The target is the probable chemoreceptor glutamine deamidase CheD from unclassified Nitrospirota, possibly one domain of it.

Target sequence: MHYTDRPALVITVLGSCLSVTMHDRRLGIAGICHGLLPECEDKRSCPSRCSDGFRYVECSIRQLIRLFDKAGSRRRDIEVKCFGGADMFTRRIEKPGLVSVGRQNITTAEKLLNREGLRIVKQDVGGLGGRKVLFYTHTGEVLLKRLSSAAAPLAGGKDASGKVNHP

Starting minibinder: MKTLYEAFKEVAKEYFGEDFDEEEVKKLLAEDDDDDSEFSYIFKNIKLVKLNQGGNTFFIFYPNGPSKEELKKFLEEVSRRFNQ

Backbone model:
Amino acid sequence: MHYTDRPALVITVLGSCLSVTMHDRRLGIAGICHGLLPECEDKRSCPSRCSDGFRYVECSIRQLIRLFDKAGSRRRDIEVKCFGGADMFTRRIEKPGLVSVGRQNITTAEKLLNREGLRIVKQDVGGLGGRKVLFYTHTGEVLLKRLSSAAAPLAGGKDASGKVNHP
Amino acid sequence: MKTLYEAFKEVAKEYFGEDFDEEEVKKLLAEDDDDDSEFSYIFKNIKLVKLNQGGNTFFIFYPNGPSKEELKKFLEEVSRRFNQ
Repeated sequence: MHYTDRPALVITVLGSCLSVTMHDRRLGIAGICHGLLPECEDKRSCPSRCSDGFRYVECSIRQLIRLFDKAGSRRRDIEVKCFGGADMFTRRIEKPGLVSVGRQNITTAEKLLNREGLRIVKQDVGGLGGRKVLFYTHTGEVLLKRLSSAAAPLAGGKDASGKVNHP
Repeated sequence: MKTLYEAFKEVAKEYFGEDFDEEEVKKLLAEDDDDDSEFSYIFKNIKLVKLNQGGNTFFIFYPNGPSKEELKKFLEEVSRRFNQ
């Protein structure tokens, strides 16, 4: 997760993870988060600074909302965009009634953002391939390139995205 | 396809000449699956950050100097070449 009031270029690559961008043009603030998994199952002892929270779509989105609320942002001034949630391995969805992690991440984000009164103004989610995301924090603009599973590594250190699904 | 390091190096050479630690920047701009970490490097008033968090990697490029407009153009060209 990254939150800033400074002009920046943020670059990331997505597989089944869901990324959410938020931009308030009036306040000149922006943020981006990732979630690998839809939500944390252990809610009995949630510390104020949970180190695992960044793994979860729900926790990550809530943290971004808190940062925007603290800055004095209004819901109608926040542009929200969603990307990712690909189903990278169809072979893992063999049981009837199972939904891919990518699809679960998408559904979790949509429900939470709607409940919080945040409108998703653009999304590019689901499918079978990964995505390169380039986020310009000063304009809220997102550039996106869809990847095939055979695409070259992002930064020269990874093979095609099929190996980046988290355990 | 160009890696992020290759795109950065080409544009940095054109805009500022080549005056950075190539091994350090190449390592910085490479994805890895390390635990939560943050590394940064400063080159010609550009701050490069690699943030590993929650199993995800972010590469963040800040203009860090008085001429923000020239640095924005630099970053736009890096982005264009990386996204080809």

Every structure and outcome here is computed, and no binding has been measured.

Trial 1 swaps binder residues L4E, Q53Y, G54L and F61Y, and scores far below the starting design. Originally, L4 rests against target I11, Q53 hydrogen-bonds to the backbone of target M1, G54 skims target L36, F54 and R55, and F61 pairs backbones with target L9. The variant cannot be placed reliably, so the responsible swap is unknown.

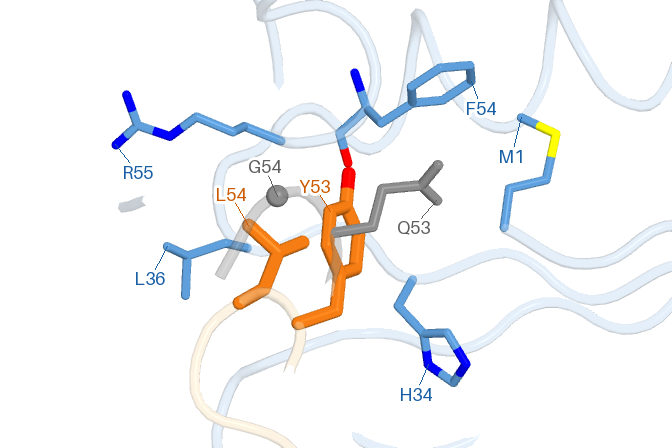
Q53Y and G54L near target M1, H34, L36, F54 and R55, with old side chains gray, new ones orange and target residues blue. These views use one predicted model apiece and draw its polar contacts as dashes; some don't hold up in repeat predictions, and the text doesn't count them.

Trial 2, L51K with K72E, scores far above the start and becomes the current lead. Where leucine only brushed target M1, lysine hydrogen-bonds to its backbone, while position 72 gives up a faint contact with target H138. The added bond may outweigh the packing lost at target P7, L9 and V10, but the two swaps are not tested separately.

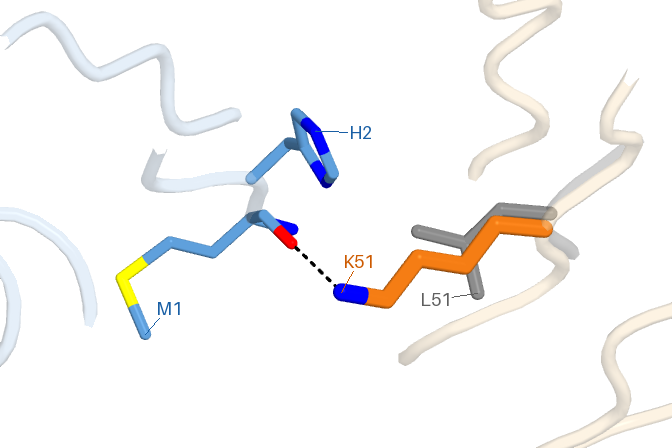
L51K beside target M1 and H2.

Trial 3 combines N56H, F58Y, S79E and N83A and falls far below the current lead. Binder H56 adds a hydrogen bond to target T12, Y58 bonds to target M1 and H34, and E79 bonds to target Y136. A83 reaches the backbone-bonding position at target K145 but loses asparagine's packing against target L134. The added bonds leave the drop unexplained, though burying polar groups can cost more than it returns.

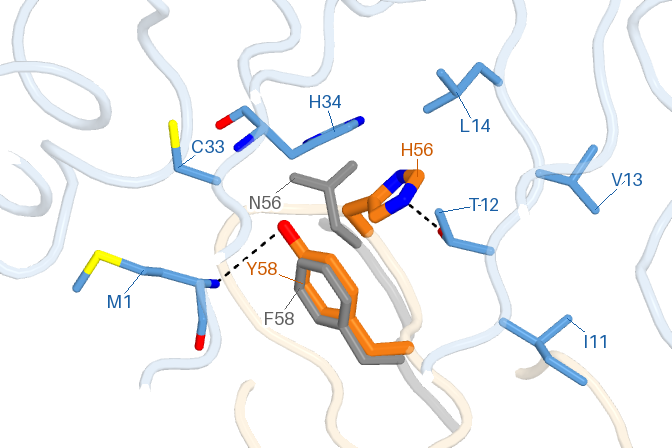
F58Y and N56H among target M1, T12, H34 and their neighbors.

In trial 4, E31D, G54A, I60F and Y62S together score far below the current lead. Position 31 stays out of contact, A54 sits more firmly against target F54 and R55, and F60 keeps isoleucine's partners, target H2 and V10. Serine loses tyrosine's bond to target H2 and most of its contact with target R6 and A8. The binder also shifts, loosening its hold on target M1, I32 and H34, which may contribute.

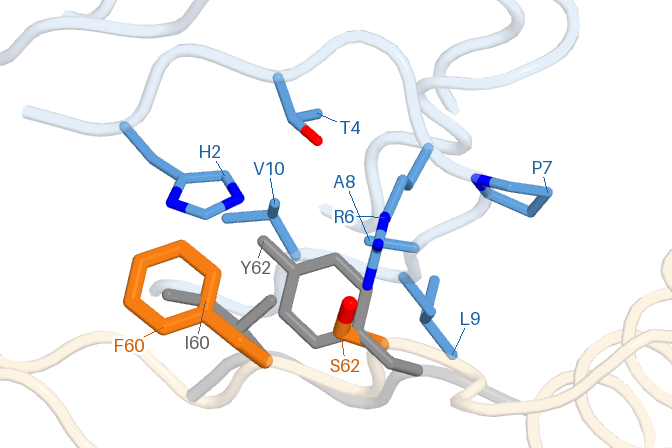
I60F and Y62S along target H2, R6, A8 and V10.

Trial 5 pairs F59G with Q84W and lands far below the current lead. Binder F59 had paired backbones with target I11, and the backbone of Q84 had bonded to target K145. No dependable binding arrangement emerges for the variant. Glycine could weaken the pairing strand, or tryptophan could crowd the binder's end.

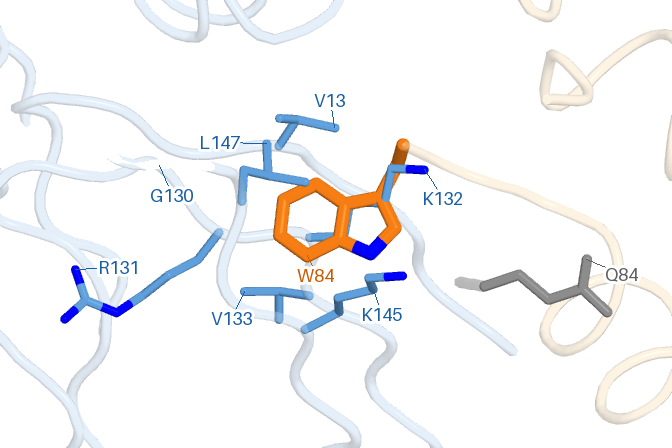
Q84W near target K132, K145 and L147, with the variant laid onto the earlier design's pose.

Trial 6 makes the single swap F58T, which scores far below the current lead. Phenylalanine lay against target M1, T12, I32 and H34, whereas the smaller threonine only grazes target V10, I11, T12 and H34. Binder Q84 also loses its bond to target K145. In this sequence, a few new contacts elsewhere apparently fail to compensate.

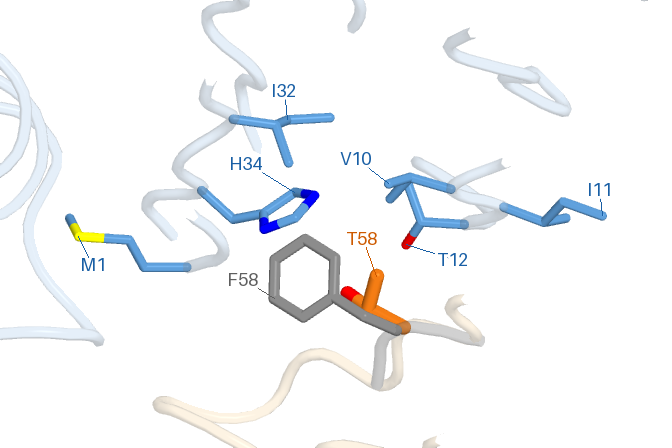
F58T facing target M1, V10, I11, T12, I32 and H34.

Trial 7, N83L alone, scores above the current lead and replaces it. Asparagine touched target L134, while leucine meets both L134 and L143 and bonds through its backbone to target K145. Binder F82 now reaches target L134 too. A nonpolar side chain plausibly suits this pair of leucines better than an amide does.

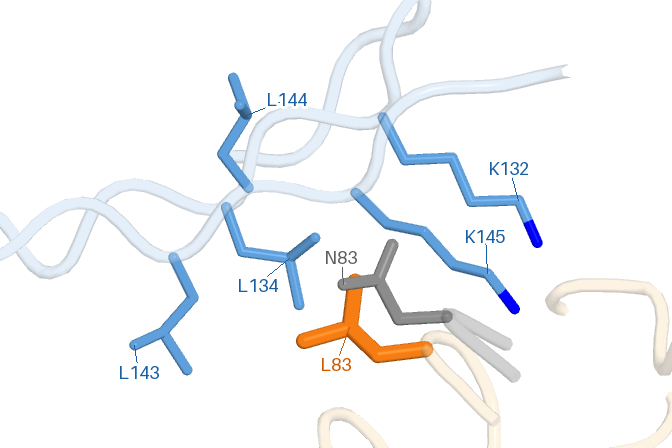
N83L beside target L134, L143 and K145.

With Q53D and F61I, trial 8 scores far below the current lead. Aspartate keeps glutamine's bond to the backbone of target M1 and its contact with target F54, but no longer nestles against M1. Isoleucine preserves the pairing and packing with target L9, yet misses target I11, which phenylalanine reached. Either shorter side chain could account for the decline.

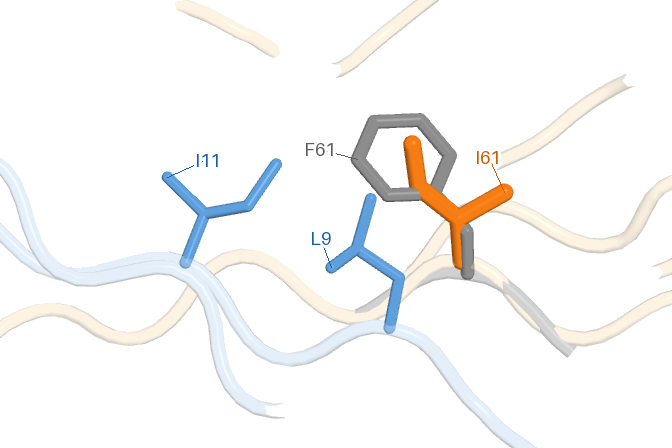
F61I opposite target L9 and I11.

Trial 9 tests L4F, and the variant ranks far below the current lead. Both side chains lean on target I11, and the variant even adds a backbone bond from binder K2 to target K132 and a salt bridge from binder D35 to target R55. The contacts do not explain the result. The ring may fit less well between the binder's first helix and the target.

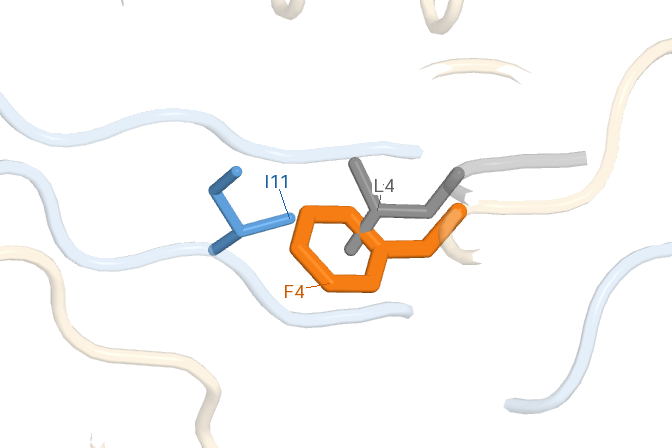
L4F next to target I11.

Trial 10 brings together D33S, P63E, K68R and E72L, scoring far below the current lead. Position 33 has no lasting contact either way, position 63 stays at the fringe of the target loop around P7, and L72 just brushes target H138. The clearest loss is lysine's contact with target P7, which arginine does not keep. Removing proline may also loosen the end of the binder's strand.

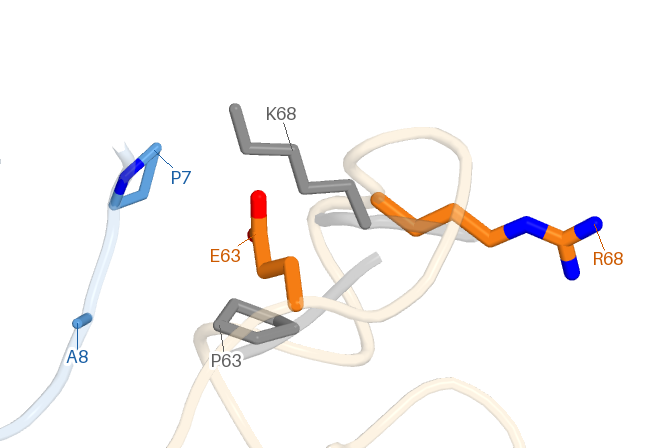
P63E and K68R near target P7 and A8.

The swaps of trial 11, L4G, E31D, E76D and L83Y, put it far below the current lead. Binder E31 and E76 had only glancing contacts, while L4 covered target I11 and L83 covered target L134 and L143. The variant has no trustworthy placement. Losing the two leucines is a plausible but untested cause.

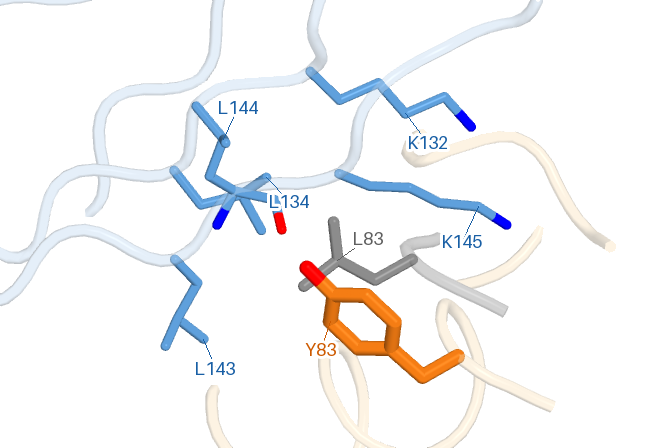
L83Y near target L134, L143 and K145, with the variant laid onto the earlier design's pose.

Trial 12, F59L plus F82Q, scores far below the current lead. L59 retains the backbone pairing with target I11 but not phenylalanine's side-chain contact. Q82 hardly reaches target K132 and L134, giving up the ring's packing against both and against I11, along with a backbone bond to K132. The binder shifts, and its L83 leaves target L134 and K145. The two rings probably help seat this nonpolar cluster.

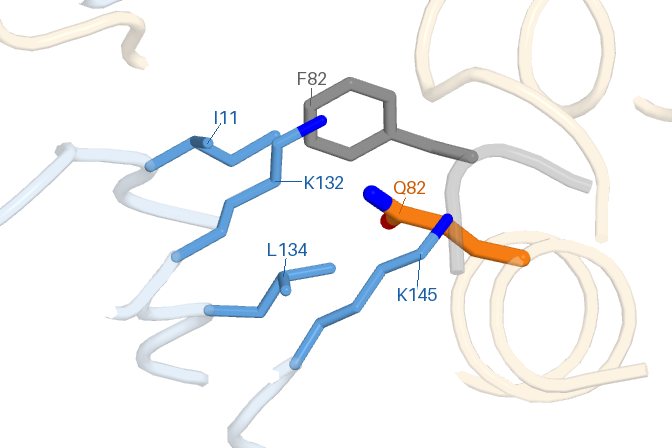
F82Q among target I11, K132, L134 and K145.

In trial 13, D33L and L83W score far below the current lead. Position 33 remains away from the target. Tryptophan lies against target K132 instead of L134 and L143, and binder positions 83 and 84 both lose their bonds to target K145. The large ring seems unable to occupy leucine's site.

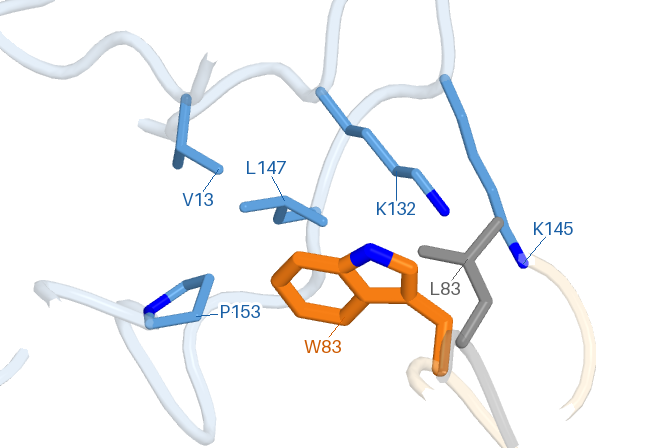
L83W near target K132, K145 and L147, with the old binder laid onto the new pose.

Trial 14 introduces F58W and Y62E and scores about level with the current lead, which is kept. Tryptophan retains target T12, I32 and H34, trading M1 for V10 and C33. Glutamate loses tyrosine's bond to target H2 and its packing there and at R6 and A8. Meanwhile, binder P63 and S67 settle against target P7, and the backbone of G65 bonds to target R6, so gains and losses may cancel.

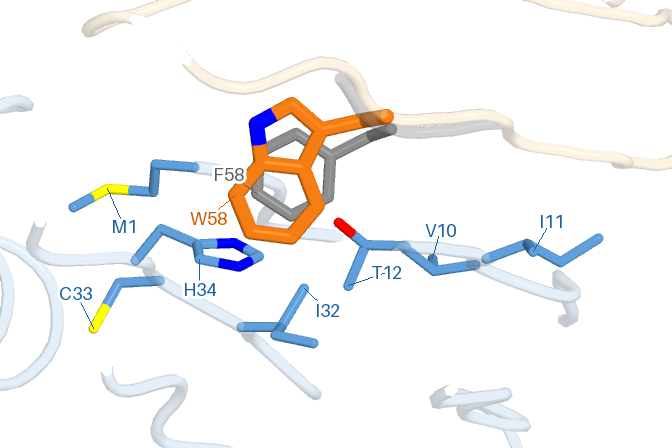
F58W among target M1, V10, T12, I32, C33 and H34.

Trial 15 combines F58T, Y62E, E76K and F82Y, scores above the current lead and takes its place. T58 and E62 make only light contacts where the rings had packed. K76 lies against target Y136, which glutamate merely grazed, and Y82 keeps all of phenylalanine's contacts. The contacts with target R6 and P7 seen in trial 14 return, suggesting a link to the shared Y62E. No swap can be credited alone, but the cost of F58T in trial 6 evidently depends on context or is outweighed here.

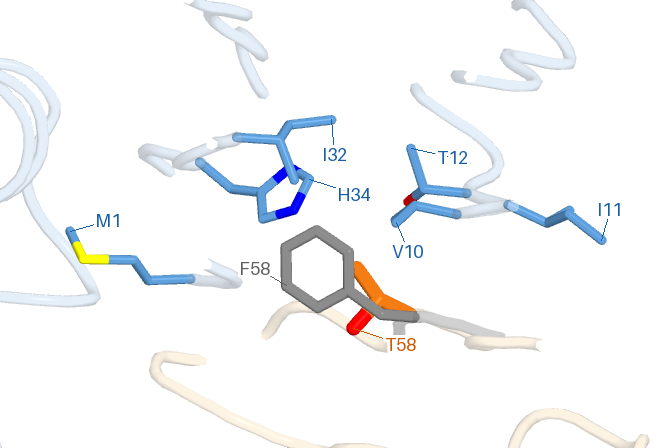
F58T facing target V10, I11, T12, H34 and their neighbors.

Trial 16 makes L4K, P63S, K76D and Q84L, and scores far below the current lead. K4 still touches target I11, but brings a charge to a nonpolar spot. S63 trades proline's contact with target R6 for backbone pairing with P7. D76 largely lets go of target Y136, L84 loses glutamine's backbone bond to target K145, and binder M1 and Y82 lose interactions with target K132. New bonds from binder E62 to target H2 and T4 apparently do not make up the difference.

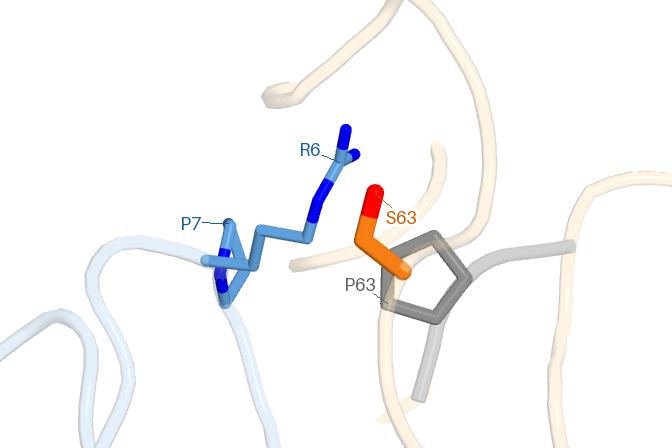
P63S beside target R6 and P7.

The best design is that of trial 15, carrying L51K, F58T, Y62E, K72E, E76K, F82Y and N83L. It scores far above the start, and its interface is predicted with confidence.

Final sequence: MKTLYEAFKEVAKEYFGEDFDEEEVKKLLAEDDDDDSEFSYIFKNIKLVKKNQGGNTTFIFEPNGPSKEELEKFLKEVSRRYLQ

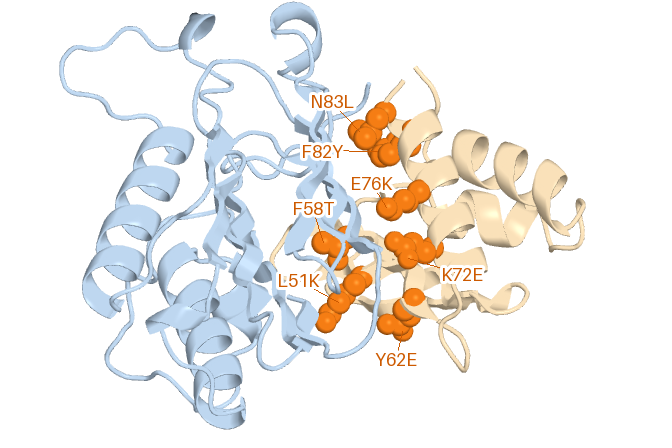
The final complex, with the target pale blue, the binder pale orange and side chains that differ from the start as orange spheres.

The predictions favor a binder strand that bonds through the backbones of positions 57, 59 and 61 to target T12, I11 and L9. Around target I11, they favor leucine at binder position 4 and aromatic rings at 59, 61 and 82, although only position 4 is tested alone. Leucine at 83 suits target L134 and L143, with the backbone of 83 and 84 bonding to target K145. At the edges, the best design uses K51 and Q53 to bond to the backbone of target M1, K76 and S79 to meet target Y136, and P63, G65 and S67 to hold target R6 and P7. Positions 58 and 62 can do without rings in the right combination.

The predictions argue against phenylalanine at 4 and against threonine at 58 on its own. Less certainly, because other swaps accompany them, they also disfavor bulky rings at 83, glycine at 4 or 59, glutamine at 82 and aspartate at 76. Extra hydrogen bonds alone are a poor guide to predicted binding.